Researcher: The surface the binder covers on NrdH-redoxin, a small redox protein from Arthrobacter, combines an exposed strand, the loops around it and parts of nearby helices. It puts aromatic rings, positive charges and negative charges close together. The binder is a nanobody, and both chains are numbered sequentially from their first residue.

Target, NrdH-redoxin: MDPVSGPTPTLELITKNECHLCTDARAVVARVAADLGLAWSETGIDGDAGLTARYGEEIPVVLVDGVPRDFWHIDPVRLRTVLERSMGV

Starting nanobody: QVQLQESGGGLVQAGGSLRLSCAASGTISIIYQMGWYRQAPGKEREFVATINIYGDTDYADSVKGRFTISRDNAKNTVYLQMNSLKPEDTAVYYCAVHVDDEPAKIYWGQGTQVTVSS

The predicted pose of the binder on its target:
């Protein structure tokens, strides 16, 4: 059930093992998602040749509706703006 | 549509200093993060330092206290001041910039060699 007029965006964080920047990225995504009432998922690249080829040098990556919107140190203010725009608010 | 031009690499003795520069040009509106990564022969590329549009910085533990990242937003240029260099700092150093032209993209420089002799 979508309580707002806009669509509900998908939110995904791409990570890997042994990733210095991923801990803070995870915390930021979880906090912003919780504030906006959005679900989110995490996808590890480890053991997946396709994901490693696509994202391995950019980890962590935030995807909104399958589209990369931030890398490395995730900006919570900008992420919120991007998600709100996708939600039509 | 972003081009990166790196400079400042070279050969230096242990304990010495180098300053790397990387200028971004082309069709860009906002560079949200700029950073430096490095890759030693036979190793994976590793994070060195980043600076975001607000001036917040982060550093790999191995370079904290010795390296300083800064940026000049008017010139779209990022700098890495490397002091107290050690032989384990020997690597190709890559400049990288993050822009969001929907989708967000990372542009990488060609790399500049830093060699620290003992």

What holds the two together at the outset?

Modeller: Bear in mind that every structure and every verdict here is a computer model's reading of the interface, not a laboratory measurement. In the starting model, CDR3 does much of the work. Binder D100 forms a salt bridge with target R78, and E102 forms one with R69. A104 pairs backbone to backbone with P68 on the strand, while I106 packs against E58, F71 and W72. From CDR1, the Q33 side chain hydrogen-bonds to D70 and to the backbone of F71 and H73. Framework residue Y37 adds a hydrogen bond to W72. This design is the first baseline.

Researcher: Take a triple mutant, D58N + D100N + P103W. In CDR2, D58 hydrogen-bonds to H73 and packs on it. In CDR3, D100 holds its salt bridge with R78, and P103 only grazes V67 and P68. Are these replacements deleterious to binding?

Modeller: Yes, deleterious by prediction, and by a wide margin, so the baseline stays. The model finds no placement it trusts, so there are no new contacts to read. Losing the charge on D100 is a plausible contributor, since asparagine cannot form a salt bridge with R78, but three replacements arrive together and none can be blamed alone.

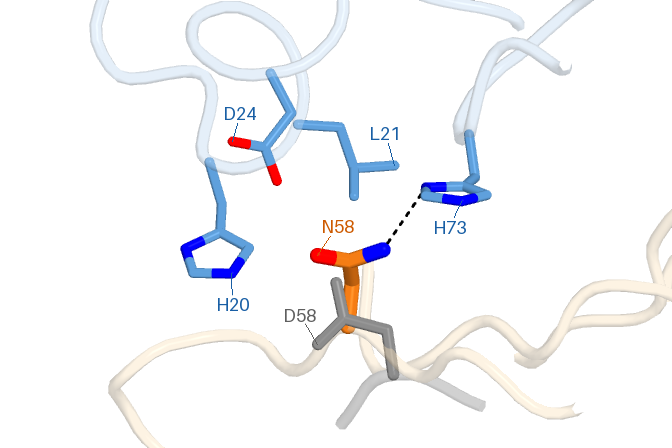
Close-up of D58N, with the old side chain in gray, the new one in orange, and target residues H20, L21, D24 and H73 in blue. Here and below, any dashes link polar atoms that lie close in one sampled model; the discussion ignores those that don't recur across predictions.

Researcher: Next is H98P, in CDR3. H98 packs on D70, F71 and W72. Where does this mutant land relative to the baseline?

Modeller: Above it, according to the prediction, so P98 is carried forward. The proline still packs on F71 and W72 but gives up D70, and nearby D100 now packs on R69. A likely reason is that a compact, nonpolar side chain suits the two aromatic residues.

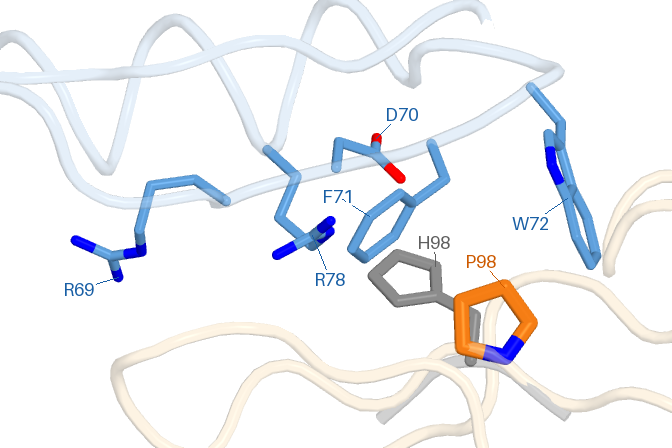
Close-up of H98P beside target residues R69, D70, F71, W72 and R78.

Researcher: On that new baseline, consider Y32M + Y59V + D100S. Y32, in CDR1, packs on R78. Y59, in CDR2, lightly touches H20. D100 now packs on R69 and forms salt bridges with both R69 and R78. Is this an upgrade?

Modeller: No, a downgrade, and a large one in the model's view; the baseline is unchanged. M32 makes only slight contact with D75 and R78. S100 hydrogen-bonds to D70 and R78, while the backbone of V59 hydrogen-bonds to H20. Elsewhere, Q33 loses its hydrogen bond to D70 and its packing on W72. Serine carries no charge to pair with the two arginines, which probably hurts, though the shares of the three replacements stay unresolved.

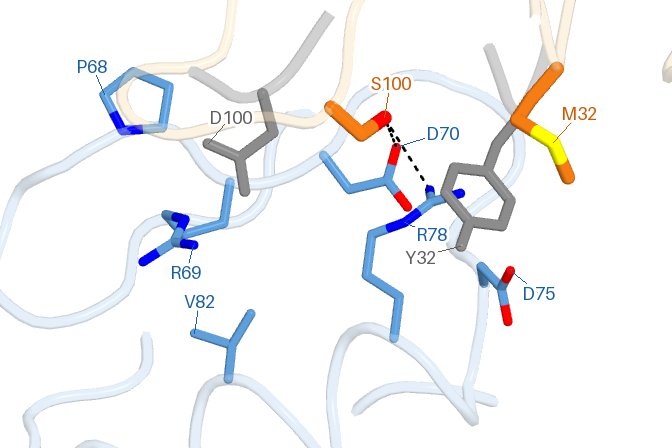
Close-up of Y32M and D100S near target residues P68, R69, D70, D75, R78 and V82.

Researcher: Y32P tests the CDR1 position by itself. The tyrosine packs on R78. Is the mutant worth pursuing for binding?

Modeller: No, it is predicted to bind worse, so Y32 stays in the baseline. P32 has no lasting contact with the target. The Y37 side chain gains a hydrogen bond to the backbone of E57, but A96 no longer packs on W72. The simplest inference is that proline, smaller and without an aromatic ring, cannot replace tyrosine's packing on R78.

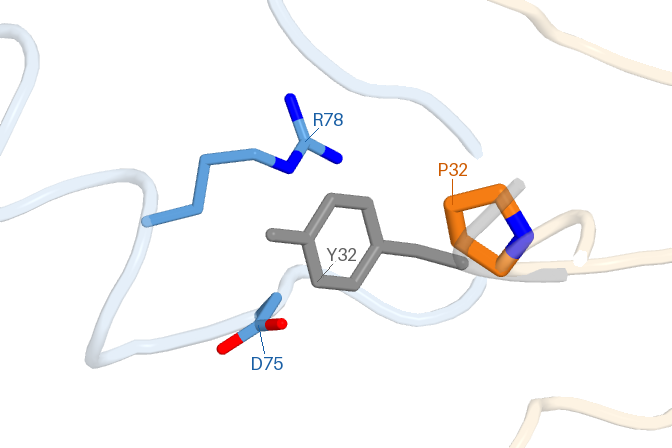
Close-up of Y32P with target residues D75 and R78.

Researcher: Now N52S, in CDR2, where the asparagine has no steady contact with the target. Is it harmful or helpful to the complex?

Modeller: Neither; the prediction is roughly neutral, and the baseline keeps N52. S52 brushes H73, while Q33 loses its packing on W72. With so little contact at position 52 before or after, a small effect is unsurprising.

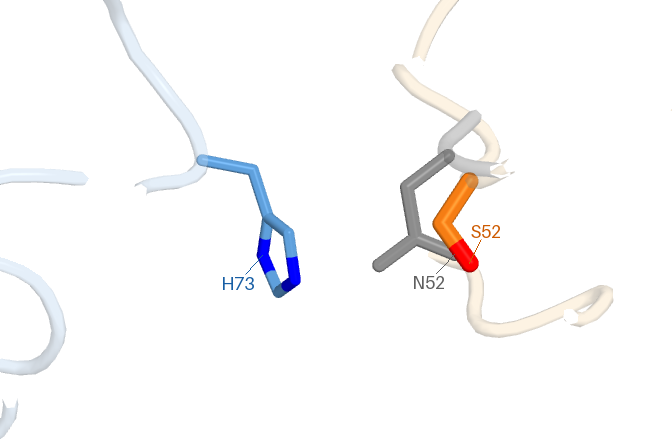
Close-up of N52S with target residue H73.

Researcher: I106M swaps one nonpolar side chain for another in CDR3. I106 packs on E58, F71 and W72. For binding to the target, is that an upgrade or a downgrade?

Modeller: A downgrade, with a large predicted loss, so I106 remains. The model reaches no dependable arrangement for M106, leaving no contacts to compare. Perhaps the unbranched, more flexible methionine fills this spot less well than isoleucine, but that is only an inference.

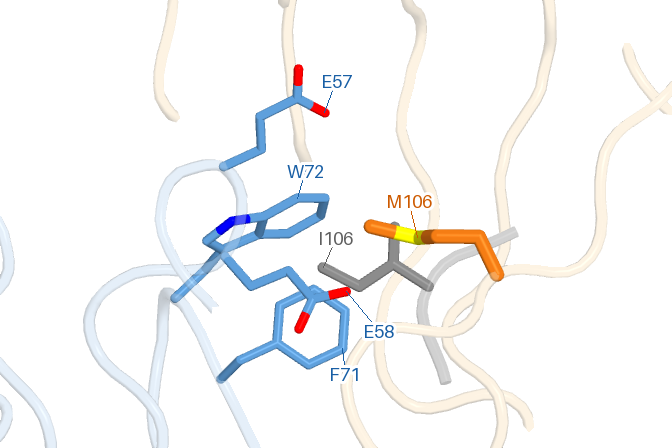
Close-up of I106M with target residues E57, E58, F71 and W72.

Researcher: Another triple: Q33Y + T50W + D100S. The Q33 side chain hydrogen-bonds to D70 and to the backbone of F71 and H73, and packs on W72 and H73. T50, in CDR2, barely meets H73, and D100 engages R69 and R78. Is this combination deleterious?

Modeller: Yes, deleterious, with a far worse predicted result, and the baseline holds. Again the model cannot settle the complex, so the new contacts are unknown. Two much bulkier side chains and a lost negative charge could each contribute, and this mutant does not separate them.

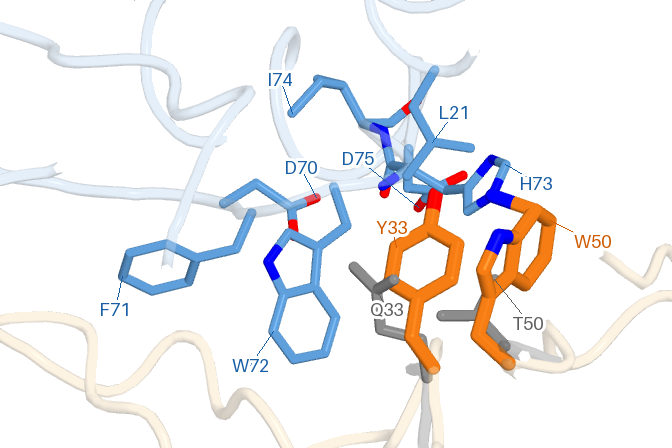
Close-up of Q33Y and T50W near target residues L21, D70, F71, W72, H73, I74 and D75.

Researcher: D58N returns, this time alone. In the present baseline, D58 hydrogen-bonds to H20 and packs on L21. Where does the mutant land?

Modeller: On par with the baseline, as predicted, so D58 is kept. N58 still packs on L21 but hydrogen-bonds to H73 instead of H20. Trading one polar contact for another may explain the even result. Asparagine is therefore tolerated here by itself.

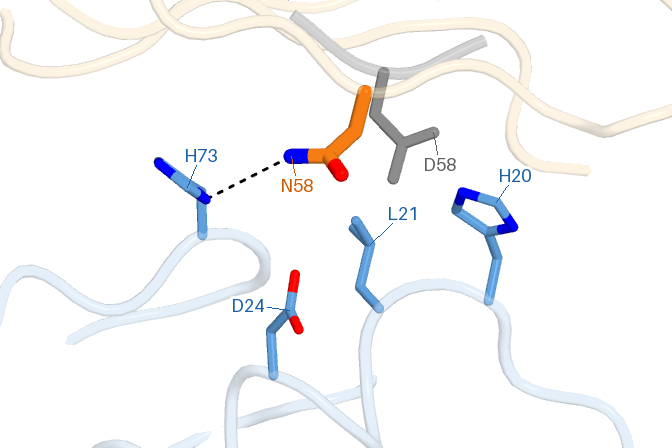
Close-up of D58N in the current baseline, with target residues H20, L21, D24 and H73.

Researcher: A104L enlarges a small CDR3 residue. A104 pairs backbone to backbone with P68 and packs on P68, R69 and F71. Is it an upgrade?

Modeller: No, a downgrade, and the predicted drop is large; A104 stays. L104 packs on R69, D70 and F71, but the backbone pairing with P68 disappears, and D100 stops packing on R69. Leucine's extra bulk probably prevents the close approach to the strand that alanine allows.

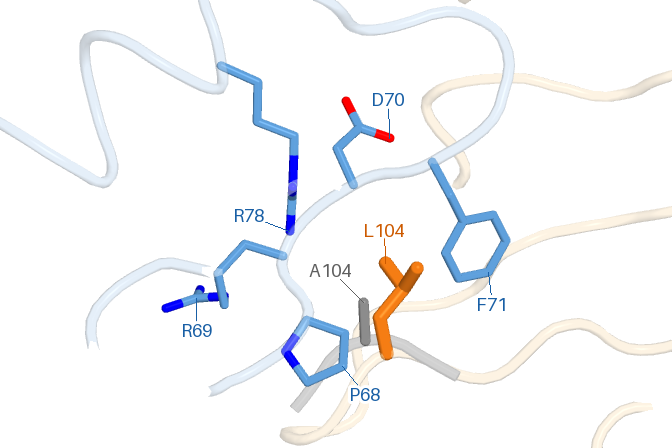
Close-up of A104L against target residues P68, R69, D70, F71 and R78.

Researcher: Y32E puts a negative charge in CDR1, where Y32 packs on the positively charged R78. Is this mutant worth pursuing?

Modeller: No, the model expects weaker binding, and the baseline keeps its tyrosine. E32 does form a salt bridge with R78, but it also packs on D75, which has the same negative charge. Q33 loses its hydrogen bond to D70 as well. Repulsion from D75 likely offsets some of what the salt bridge offers.

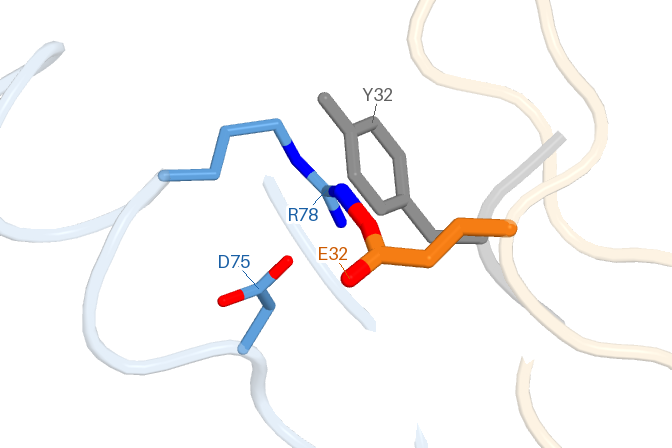
Close-up of Y32E between target residues D75 and R78.

Researcher: Y54R, in CDR2, goes the other way and adds a positive charge. Y54 hydrogen-bonds to D75 and packs on it. Is the replacement harmful or helpful?

Modeller: Neither; it comes out about even in the prediction, and Y54 stays. R54 forms a salt bridge with D75 in place of the tyrosine's hydrogen bond and packing. The charges are well matched, but the gain may only repay what the tyrosine already provides.

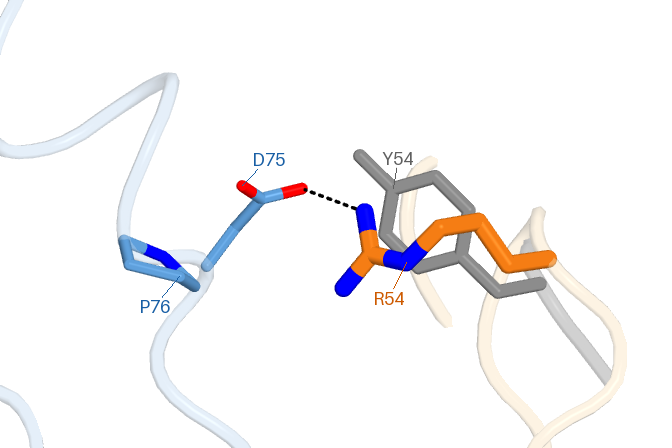
Close-up of Y54R with target residues D75 and P76.

Researcher: T50I changes a CDR2 residue that has only a slight contact with H73. Is this mutant an upgrade or a downgrade for binding?

Modeller: An upgrade, by prediction, and I50 joins P98 in the baseline. The isoleucine packs on L21, W72 and H73, although Q33 gives up its packing on W72. The larger, nonpolar side chain probably helps by covering nonpolar surface that threonine leaves largely untouched.

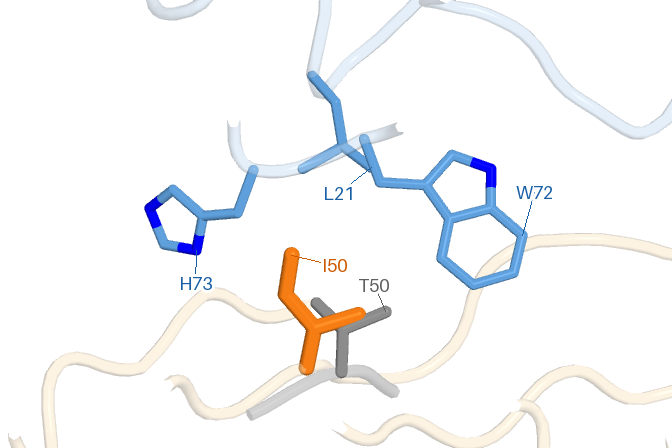
Close-up of T50I with target residues L21, W72 and H73.

Researcher: With I50 in place, D58I removes a charge nearby. D58 hydrogen-bonds to H20 and packs on L21, but it sits close to D24, another negative charge. Is the replacement deleterious?

Modeller: No, it is neutral as far as the model can tell, so D58 remains for now. I58 packs on L21 and H73. Losing the hydrogen bond may roughly cancel the benefits of nonpolar packing and of relieving the repulsion from D24.

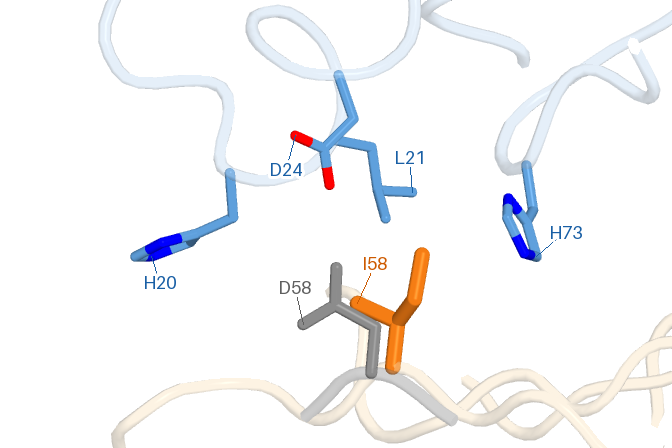
Close-up of D58I with target residues H20, L21, D24 and H73.

Researcher: Now combine Y32W + N52S + D58I. Y32 packs on R78, N52 has no steady partner, and D58 has the contacts just described. Where does the triple mutant land?

Modeller: Above the baseline, the model predicts, so all three replacements are carried forward. W32 packs on R78, S52 lightly touches H73, and I58 packs on L21 and H73. D100 also gains packing on R78. A large aromatic side chain beside R78 may help, but Y32W has no test of its own. N52S and D58I each look neutral alone in earlier baselines, so the gain belongs to the combination.

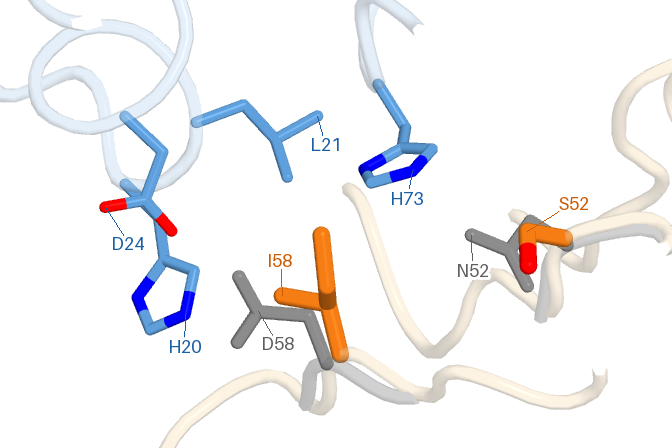
Close-up of N52S and D58I with target residues H20, L21, D24 and H73.

Researcher: D100E keeps the negative charge but lengthens the side chain. D100 packs on R69 and R78 and forms salt bridges with both. Is it an upgrade?

Modeller: No, a downgrade, again a large one by prediction, and D100 stays. E100 keeps its packing and salt bridge with R78 but loses both contacts with R69. Q33 also loses its hydrogen bond to D70. Charge alone does not seem to be enough; the shorter aspartate appears to suit the space between the two arginines better.

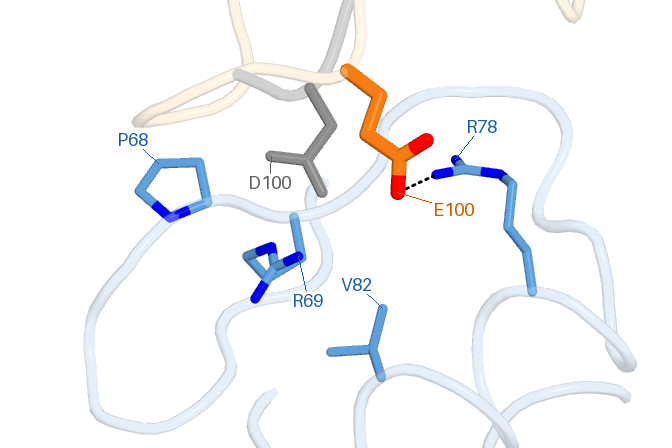
Close-up of D100E with target residues P68, R69, R78 and V82.

Researcher: I106L is a subtle change, since leucine and isoleucine are the same size. I106 packs on E58, F71 and W72. Is this mutant worth pursuing?

Modeller: No, much worse binding is predicted, and the baseline keeps I106. L106 packs on the same three residues, and the only other listed change is that I58 stops packing on H73. The contacts do not explain so large a drop. A preference for isoleucine's particular branched shape is possible, but unproven.

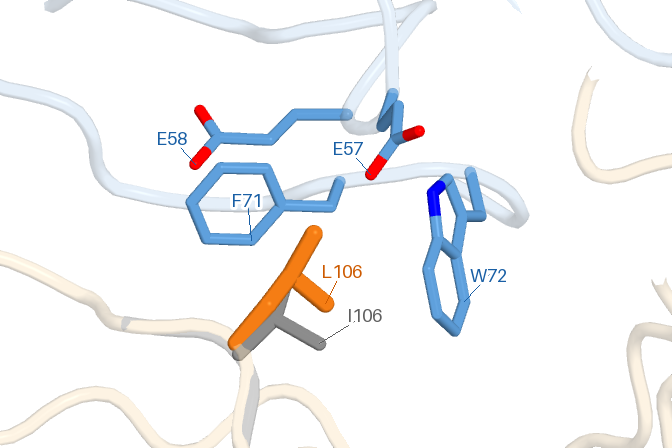
Close-up of I106L with target residues E57, E58, F71 and W72.

Researcher: Q33H changes the CDR1 glutamine alone. Its side chain hydrogen-bonds to D70 and to the backbone of F71 and H73, and it packs on H73. Is the replacement harmful or helpful?

Modeller: Harmful, and strongly so in the prediction; Q33 is retained. H33 keeps the hydrogen bonds to the backbone of F71 and H73 and the packing on H73. What goes missing is the hydrogen bond to D70, which is the likeliest reason for the loss.

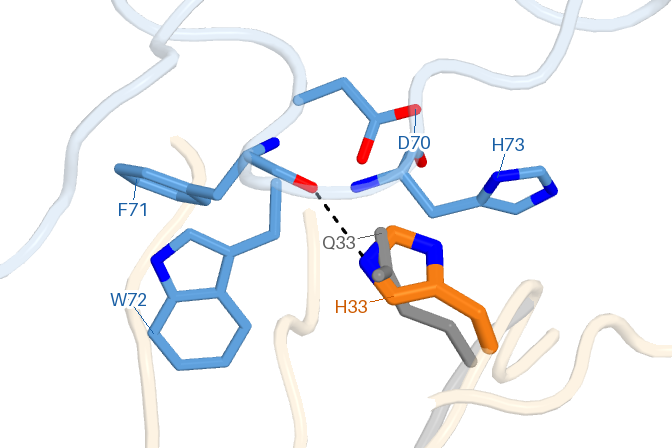
Close-up of Q33H with target residues D70, F71, W72 and H73.

Researcher: Finally, Q33R + P103F + K105N. Q33 has the contacts just listed, P103 slightly touches V67 and P68, and K105 has a faint contact with F71. Is this mutant an upgrade or a downgrade?

Modeller: A downgrade, with a far worse prediction, so the baseline stands. The model offers no reliable placement, and the contacts cannot explain the failure. Replacing Q33 is a reasonable suspect given the Q33H result, but the other two replacements are not tested separately.

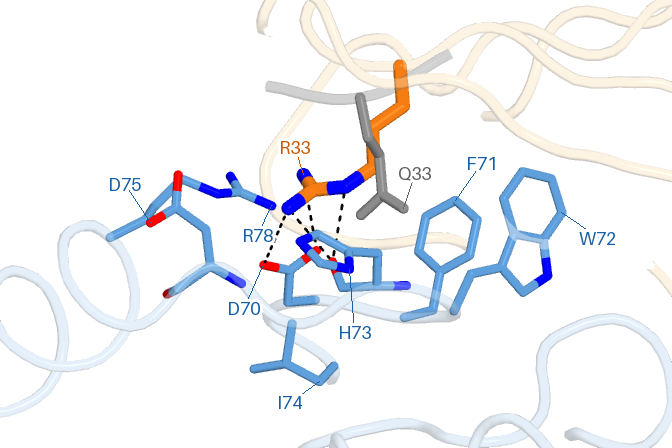
Close-up of Q33R near target residues D70, F71, W72, H73, I74, D75 and R78.

Researcher: Which design stands at the end, and how does it compare with the start?

Modeller: The best is the baseline carrying Y32W, T50I, N52S, D58I and H98P. It is predicted to be far better than the starting design, with a confidently modelled interface. Whether it binds in reality remains unknown.

Final nanobody: QVQLQESGGGLVQAGGSLRLSCAASGTISIIWQMGWYRQAPGKEREFVAIISIYGDTIYADSVKGRFTISRDNAKNTVYLQMNSLKPEDTAVYYCAVPVDDEPAKIYWGQGTQVTVSS

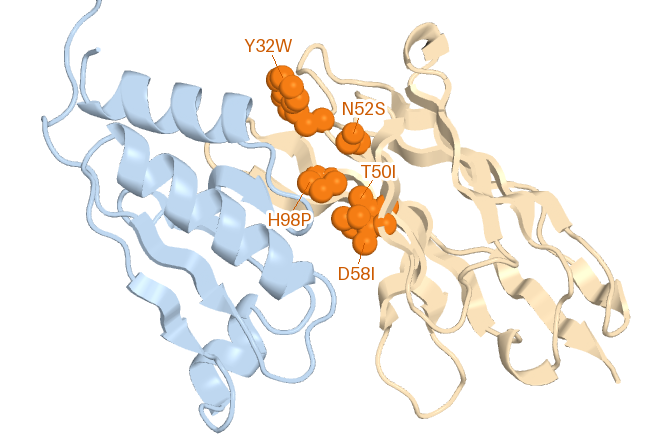
The whole final complex, with the target in pale blue, the binder in pale orange, and the side chains that differ from the start shown as orange spheres.

Researcher: So what does this target want from a binder?

Modeller: The predictions favor a negative charge of the right length facing R69 and R78. Aspartate at binder position 100 reaches both, whereas glutamate keeps only R78, and the mutants with serine or asparagine there also fail, though always alongside other replacements. E102 adds a salt bridge with R69 and is never varied.

Position 33 favors glutamine, whose side chain can hydrogen-bond to D70 as well as to the backbone of F71 and H73. Position 104 favors a small residue that lets the binder's backbone pair with P68; leucine is too costly there. Position 106 favors isoleucine over leucine or methionine, for reasons the contacts leave open.

Around L21, F71 and W72, nonpolar side chains do well: proline at 98 and isoleucine at 50 each help alone. Next to R78, position 32 favors an aromatic residue. Proline and glutamate there both do worse, while tryptophan appears only in a successful combination.

Positions 52, 54 and 58 are more forgiving, as the single replacements tried there come out neutral. The main things to avoid are losing or lengthening the acid at 100, adding bulk at 104, giving up the D70 hydrogen bond at 33, and placing a negative charge near D75. Large aromatics at 103 appear only in failed combinations, so they call for caution rather than a firm rule.